# Point mutations in a minibinder against a BrnT family toxin

The target was a BrnT family toxin.

Target sequence: MKVETTLYGIRFEWDSEKAATNLRKHGVSFEIAREAFFDPFVRVVEASGENEARDALIGMTREGRLLFVVHIEHTDEIFRLISARPATVAERRLYEDG

Starting binder sequence: MSELEREYEETAEKLKIVFLTELKVMAKIGGGKLRKKVKPYVEKVKKMSPEEAVEYLEELAKEVEDPVIKLFFTHKALLIKAQDLHEKIKRQ

Here is the predicted structure of the unmutated complex.
Amino acid sequence: MKVETTLYGIRFEWDSEKAATNLRKHGVSFEIAREAFFDPFVRVVEASGENEARDALIGMTREGRLLFVVHIEHTDEIFRLISARPATVAERRLYEDG
Amino acid sequence: MSELEREYEETAEKLKIVFLTELKVMAKIGGGKLRKKVKPYVEKVKKMSPEEAVEYLEELAKEVEDPVIKLFFTHKALLIKAQDLHEKIKRQ
């Protein structure tokens, strides 16, 4: 089932079952993952490999959790969340060093 | 629509444009150099009320010539304002 939501005027969507699986697996809700997008120090990385439609970002939530968030930007300016998890040590290093 | 909700919607509309621009800039240049340049201002803003922070950041954006830093201050001001309004609406 598709969830559509808006935070600070930006549109986000996701599959509700994927969100539930992500929460069980990683301890991260997609509601919280949206916050990482607004981190002014967000680091955007290419996650495409063979799936070039996907991007990733490394960003801090309001409560100070550093997340790695895989997403797709649609042409109508909607961000579809695919997965979200705590950043690894290497990903935190990339975020901090630029 | 309430006055608070109207103000939130106006702020969110402006934030959307600035947010999308900043994401594209950050994809190109990364955040490490920007972080060092703006850190003192970010630390100062943490000690301010939302209204004080927005005013401070808007004035900084007017003064700064570097377009990346100007974009950062503009974005941060709009974000703080939107976050504050969003919280106030939730508590009505």

All structures and binding outcomes below were computed with a model, and none was measured.

## 1. Phe19→Lys

The first mutant carried Phe19→Lys in helix 1 of the binder, where phenylalanine lay against the target's Ile10, Phe37, Phe38 and Phe79. The calculation disfavored it, and the starting design remained the incumbent. Lysine hydrogen-bonded to the backbone of target Phe37 and Asp39 and kept most of the old neighbors, but lost Phe79. The new bonds probably could not repay the cost of placing a charge in so hydrophobic a patch.

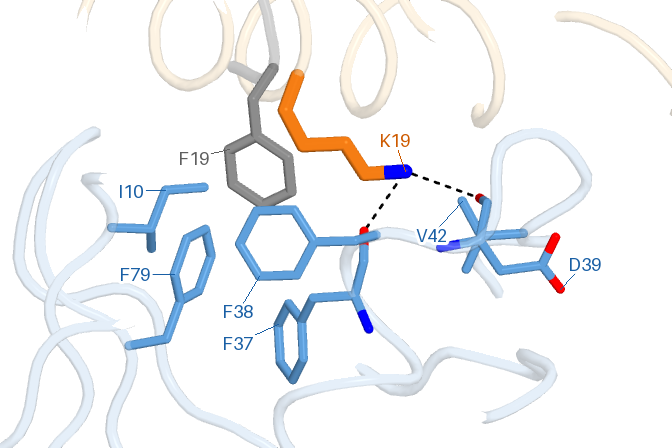
Phe19→Lys, with the old side chain in gray, the new one in orange, and target residues including Ile10, Phe37, Phe38 and Phe79 in blue. The close-ups each come from a single predicted structure, whose polar contacts are dashed; the text counts only contacts that most of the models share.

## 2. Leu23→Trp

One turn along helix 1, Leu23 touched only the target's Phe79. Leu23→Trp was predicted to bind better and became the incumbent. The indole reached target Phe37, Val42 and Val44 as well as Phe79, and hydrogen-bonded to Glu73. A broad ring with an NH donor may have suited this mixed surface, but contacts also shifted elsewhere, including losses at target Tyr8, so the gain could not be assigned to the ring's contacts alone.

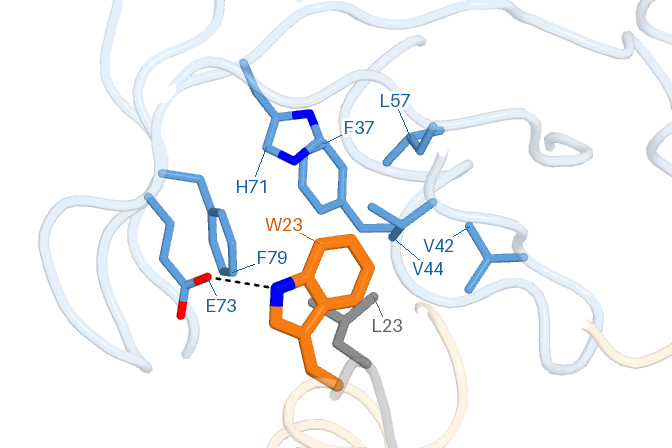
Leu23→Trp among target Phe37, Val42, Val44, Glu73 and Phe79.

## 3. His75→Tyr

In helix 4, His75 rested on the target's Pro40 and hydrogen-bonded to the backbone of Phe38. His75→Tyr gave a predicted gain and was carried forward with Trp23. Tyrosine preserved both interactions and added nonpolar contact with Phe38, suggesting that the larger ring fitted more closely while still supplying a donor. Meanwhile, binder Trp23 shifted toward target Pro40, and binder Lys16 lost its salt bridge to Glu77.

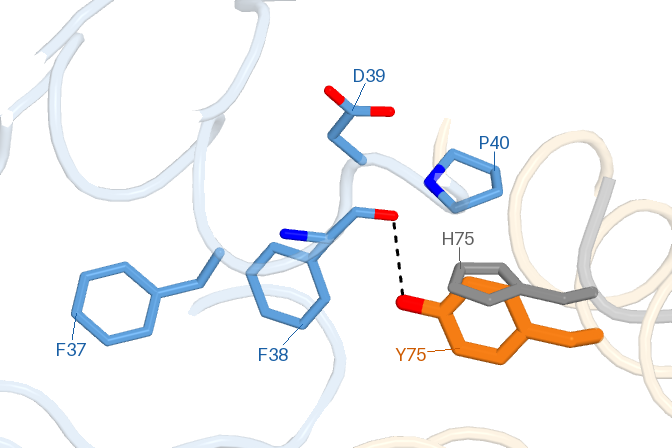
His75→Tyr beside target Phe38 and Pro40.

## 4. Gln83→Met

Gln83, farther along helix 4, contacted the target's loop residues Tyr8 and Arg62. Gln83→Met made no appreciable predicted difference, and the incumbent stood. Methionine met the same partners, so a flexible side chain of similar length seemed to serve with or without an amide.

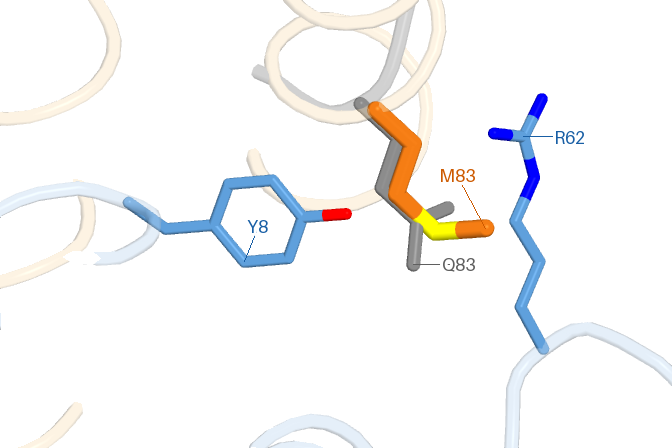
Gln83→Met near target Tyr8 and Arg62.

## 5. Leu79→Val

Leu79→Val shortened a helix 4 side chain that touched the target's Tyr8, Phe38 and Pro40. The mutation was predicted to be tolerated, though it did not displace the incumbent. Valine retained only Phe38, which implied that leucine's full reach was dispensable.

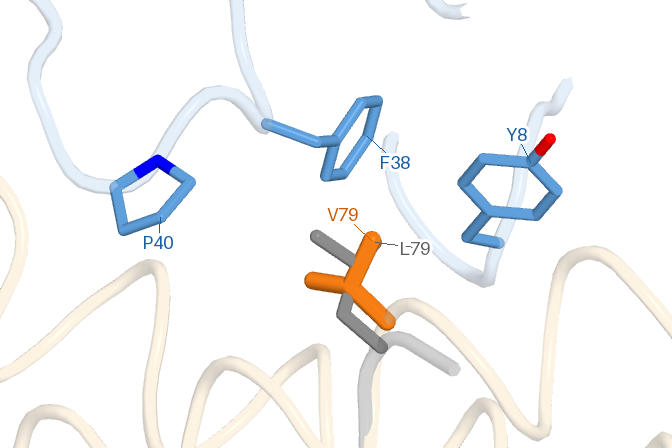
Leu79→Val facing target Tyr8, Phe38 and Pro40.

## 6. Arg35→Gln

Arg35 in helix 2 lay along the target's Phe41 and Tyr95 and hydrogen-bonded to the Tyr95 backbone. Arg35→Gln was neutral in silico and was not kept. Glutamine stayed against Phe41 but no longer reached Tyr95. Neither that link nor the positive charge appeared to contribute much.

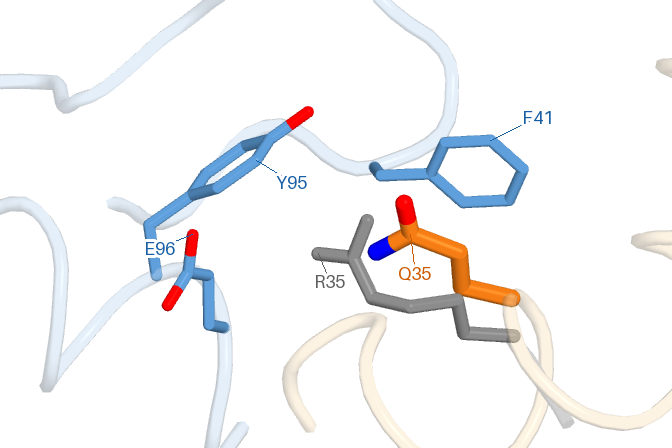
Arg35→Gln with target Phe41, Tyr95 and Glu96.

## 7. Trp23→Ala

In the incumbent, Trp23 now leaned on the target's Pro40 and hydrogen-bonded to its backbone. Trp23→Ala performed about equally in the calculation, and tryptophan was retained. Alanine made no persistent target contact, and binder Ala27 and Lys28 also lost contacts with target Val42 and Val44. The contacts did not explain this tolerance; the earlier benefit of tryptophan may have depended on the background before Tyr75.

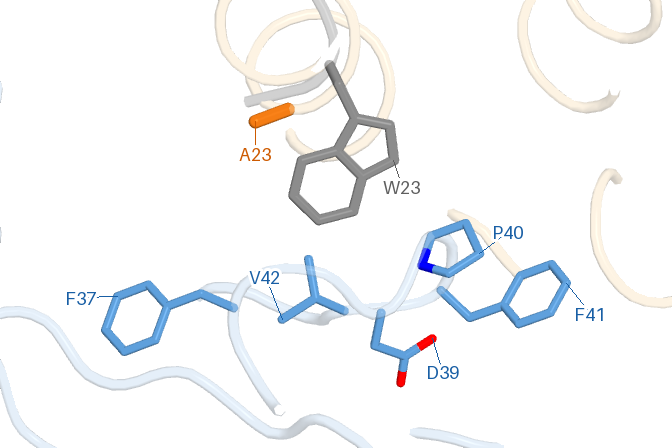
Trp23→Ala near target Phe37, Pro40 and Val42.

## 8. Leu79→Pro

Leu79→Pro replaced the helix 4 leucine lying against the target's Tyr8, Phe38 and Pro40. The predicted loss was large, and the mutant was discarded. Proline only grazed Tyr8 and Phe38, and the binder's own Tyr8 lost its hold on target Tyr8. Since valine had been tolerated, shortening alone was an unlikely cause. Proline lacks a backbone NH and probably distorted the helix that presented Tyr75 to the target.

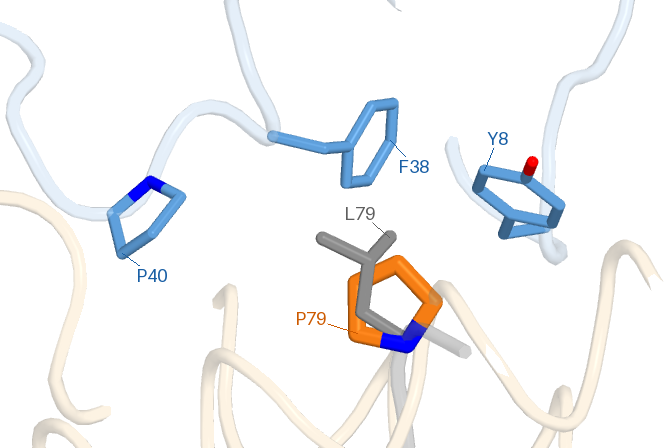
Leu79→Pro alongside target Tyr8, Phe38 and Pro40.

## 9. Trp23→Glu

Trp23→Glu put an acid in place of the ring that contacted the target's Pro40 and its backbone. Predicted binding was essentially unchanged, as was the incumbent. Glutamate merely brushed target Phe37 through Pro40 and Val42. It may have stayed exposed enough to avoid a penalty for burying charge and, like alanine, suggested that this background depended little on position 23.

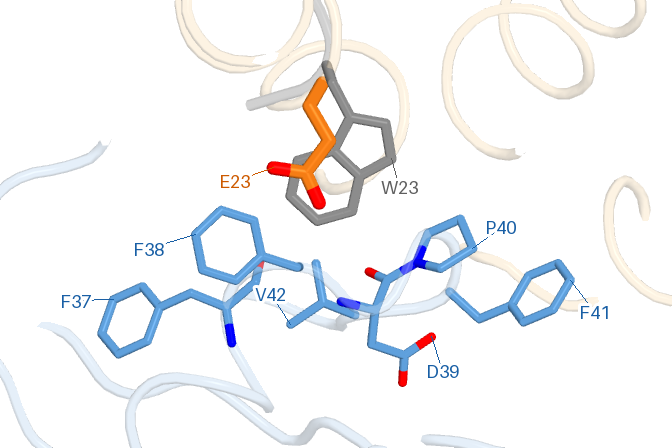
Trp23→Glu next to target Phe37, Phe38, Asp39, Pro40 and Val42.

## 10. Gly32→Val

Gly32 in helix 2 made only glancing contact with Asp97 and Gly98 at the target's C-terminus. The calculation neither favored nor disfavored Gly32→Val, so glycine stayed. Valine engaged both residues more fully, while binder Trp23 moved from target Pro40 toward Val44, Leu57 and Phe79. A polar and probably mobile chain end may have offered little reward for a hydrophobic group.

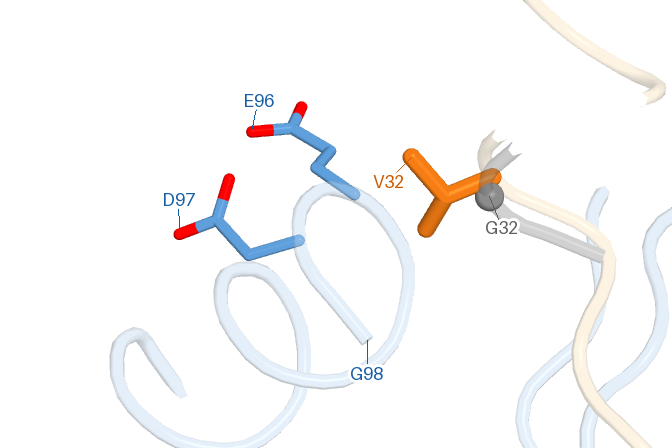
Gly32→Val near target Glu96, Asp97 and Gly98.

## 11. Gly31→Thr

The neighboring Gly31 scarcely reached the target's Arg43. Gly31→Thr was level with the incumbent in silico and was not adopted. Threonine touched target Phe41, and binder Lys16 regained its salt bridge to Glu77. Both additions may have been too exposed to solvent to matter.

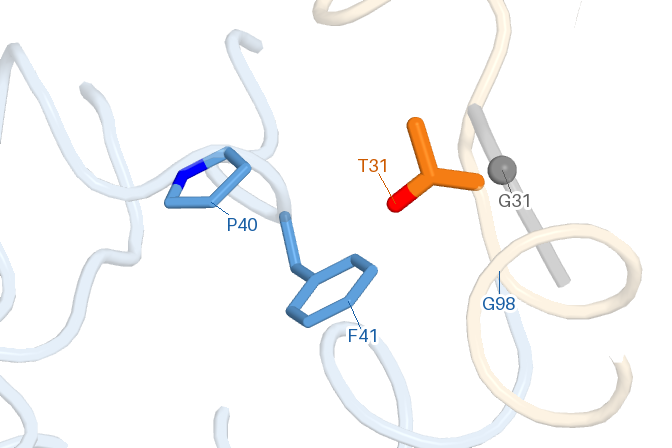
Gly31→Thr with target Pro40, Phe41 and Gly98.

## 12. Tyr75→Ile

Tyr75→Ile exchanged the helix 4 ring that covered the target's Phe38 and Pro40 and hydrogen-bonded to the Phe38 backbone. The mutation was predicted to be severely damaging, and the incumbent kept tyrosine. Isoleucine hardly touched Pro40 and formed no hydrogen bond, while binder Leu79 also lost target Phe38. Hydrophobicity alone seemed insufficient here. Histidine and tyrosine both offered a flat ring with a polar group, although this mutant could not separate the value of those features.

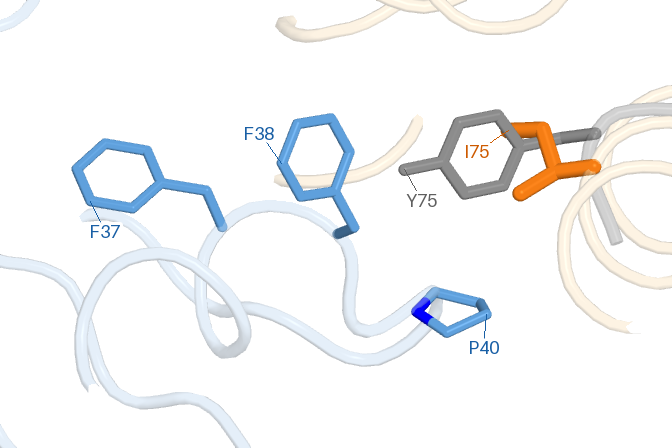
Tyr75→Ile facing target Phe37, Phe38 and Pro40.

## 13. Glu22→His

Glu22 in helix 1 had no persistent contact with the target. Glu22→His outperformed the incumbent in silico and replaced it, with Trp23 and Tyr75 retained. Histidine settled against target Pro40 and hydrogen-bonded to its backbone. Binder Trp23 gave up its own bond to that backbone and gained target Val44, Leu57 and His71. Histidine could donate a hydrogen bond where a carboxylate could not, and by occupying the loop it may also have steered tryptophan toward the strands.

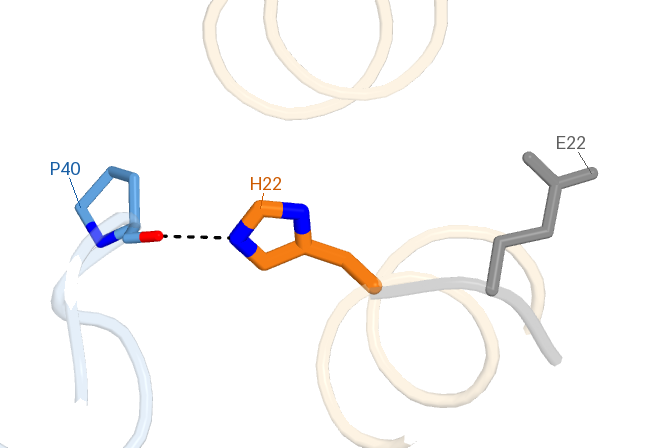
Glu22→His beside target Pro40.

## 14. Gln83→Met

Gln83→Met was tested in the His22 background, where glutamine still adjoined the target's Tyr8 and Arg62. The calculation again found no real difference, and glutamine stayed. Methionine kept the same neighbors, reinforcing the inference that polarity mattered little at this position.

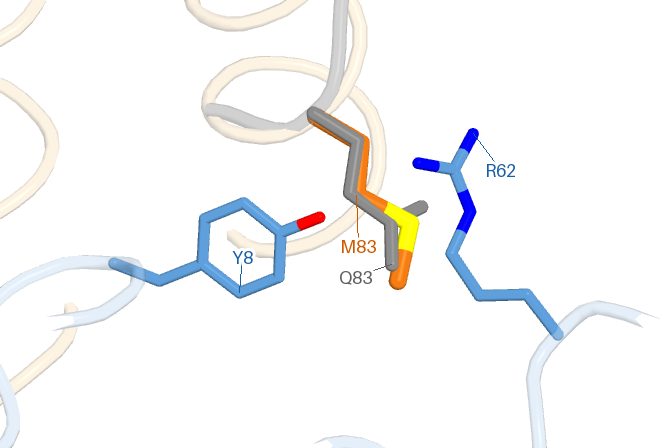
Gln83→Met with target Tyr8 and Arg62.

## 15. Trp23→Leu

Trp23 now contacted the target's Phe37, Val42, Val44, Leu57, His71 and Phe79 and hydrogen-bonded to Glu73. The reversion Trp23→Leu was predicted to be tolerated without advantage, leaving the incumbent in place. Leucine touched only Phe79, while binder Leu20 and Met26 gained target Phe79 and Phe41, respectively. These changes did not obviously account for the result. With His22 and Tyr75 present, even an extensively engaged tryptophan appeared dispensable.

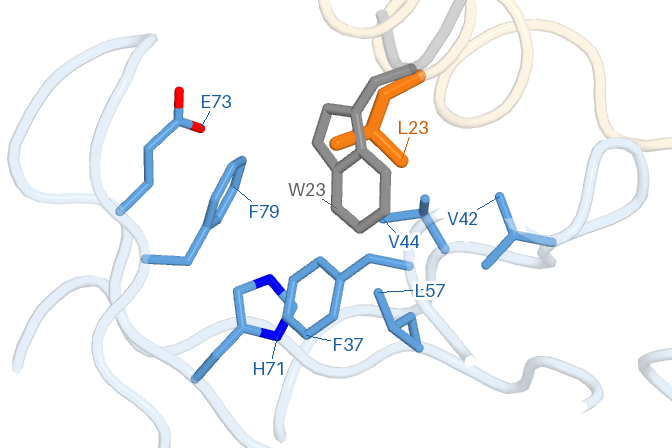
Trp23→Leu among target Phe37, Val42, Val44, Leu57, His71, Glu73 and Phe79.

## 16. Ala27→Trp

Ala27 in helix 1 sat against Val44 on a target strand. Ala27→Trp brought neither a predicted gain nor a loss and was set aside. The ring extended beyond Val44 to target Val45 and Asp55. There was evidently room for it, but covering a partly charged surface may have cost as much as it returned.

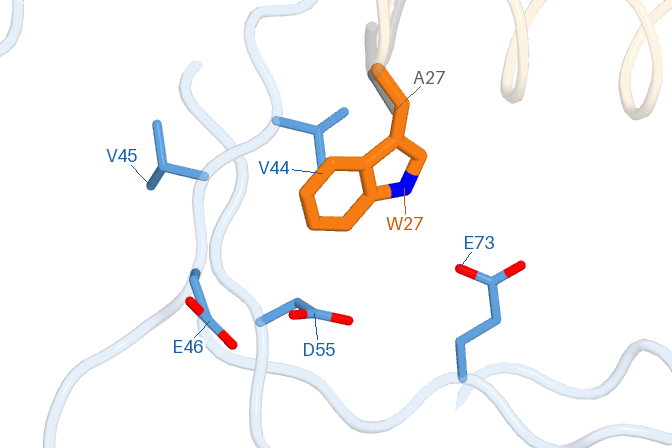
Ala27→Trp near target Val44, Val45 and Asp55.

## 17. Leu15→Gln

Leu15, also in helix 1, touched the target's Tyr8. Leu15→Gln was predicted to bind about as well as the incumbent, which was retained. Glutamine preserved the contact, suggesting that this spot was exposed enough to accept a polar group.

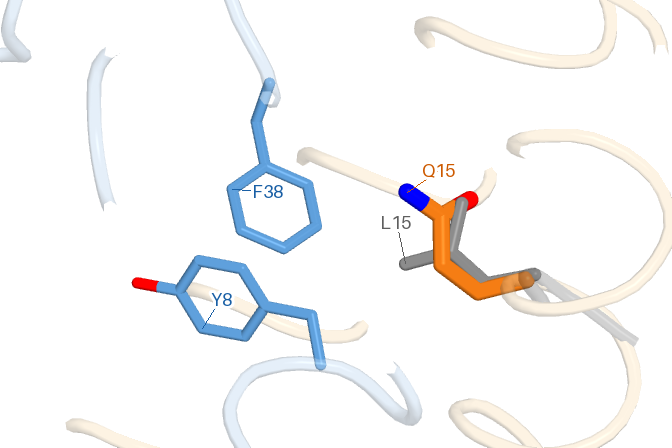
Leu15→Gln with target Tyr8 and Phe38.

## 18. Phe72→Leu

Phe72 in helix 4 lay over the target's Pro40 and Phe41. Phe72→Leu left predicted binding much the same and was not carried forward. Leucine maintained both contacts. Elsewhere, binder Val42 gained target Phe41, and binder Arg35 lost its hydrogen bond to Tyr95. Nonpolar bulk seemed sufficient at position 72, with no need for a ring.

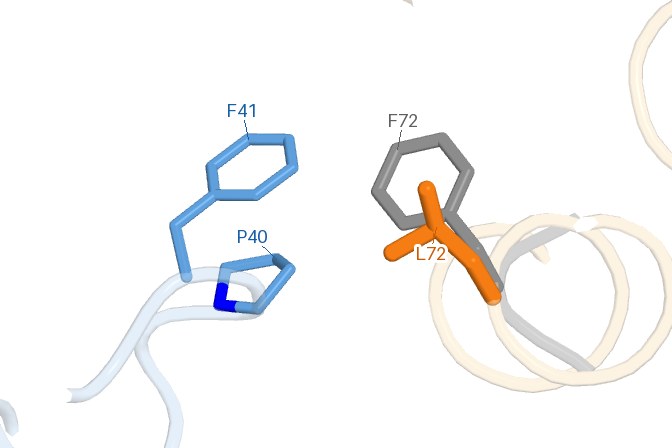
Phe72→Leu over target Pro40 and Phe41.

## 19. Lys76→Phe

Lys76 in helix 4 only skimmed the target's Pro40. Lys76→Phe proved neutral in the calculation, and the incumbent stood. Phenylalanine made fuller contact with Pro40, as did binder Leu79. That proline was already flanked by the binder's His22, Phe72 and Tyr75, so further coverage probably had little to add.

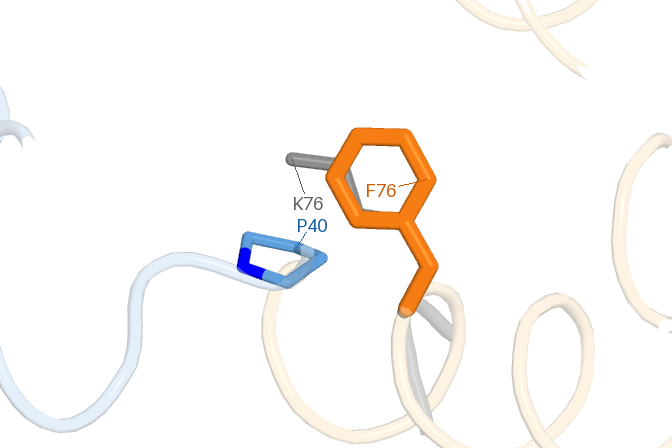
Lys76→Phe next to target Pro40.

## The final design

The best design overall was Glu22→His/Leu23→Trp/His75→Tyr. It was predicted to bind far better than the starting design, and its interface was modeled with confidence.

Final binder sequence: MSELEREYEETAEKLKIVFLTHWKVMAKIGGGKLRKKVKPYVEKVKKMSPEEAVEYLEELAKEVEDPVIKLFFTYKALLIKAQDLHEKIKRQ

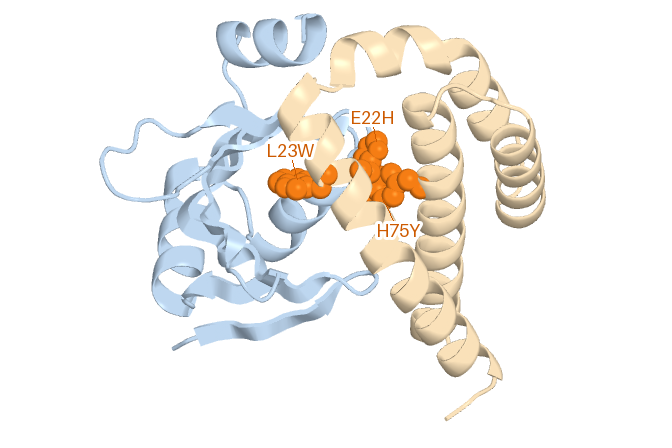
The final complex, with the target in pale blue, the binder in pale orange and the side chains that differ from the start as orange spheres.

## What the target wants from a binder

The predictions favored a binder centered on the target's Phe37 and Phe38 and the adjoining loop at Pro40. Binder position 75 did best with tyrosine, whose ring lay on Pro40 while it hydrogen-bonded to the Phe38 backbone. Position 22 benefited from histidine, which likewise paired a ring with a bond to the target backbone. Position 19 favored phenylalanine over lysine in the hydrophobic patch of target Ile10, Phe37, Phe38 and Phe79.

Tryptophan at binder position 23 gave an early predicted gain and made broad contacts, but alanine, glutamate and leucine each matched it once Tyr75 was present. Its value therefore appeared to depend on context. Binder positions 72 and 79 accepted smaller hydrophobic residues, and positions 15, 35 and 83 tolerated the changes in polarity or charge that were tried. Extra contact from positions 27, 31, 32 and 76 earned no predicted benefit. The final model also placed binder Tyr8 against target Tyr8 and binder Glu87 in a salt bridge with Arg62, but neither binder residue was mutated.

The calculations argued against a positive charge at binder position 19 and, most strongly, against proline at 79 within helix 4 or a branched aliphatic residue in place of the hydrogen-bonding ring at 75.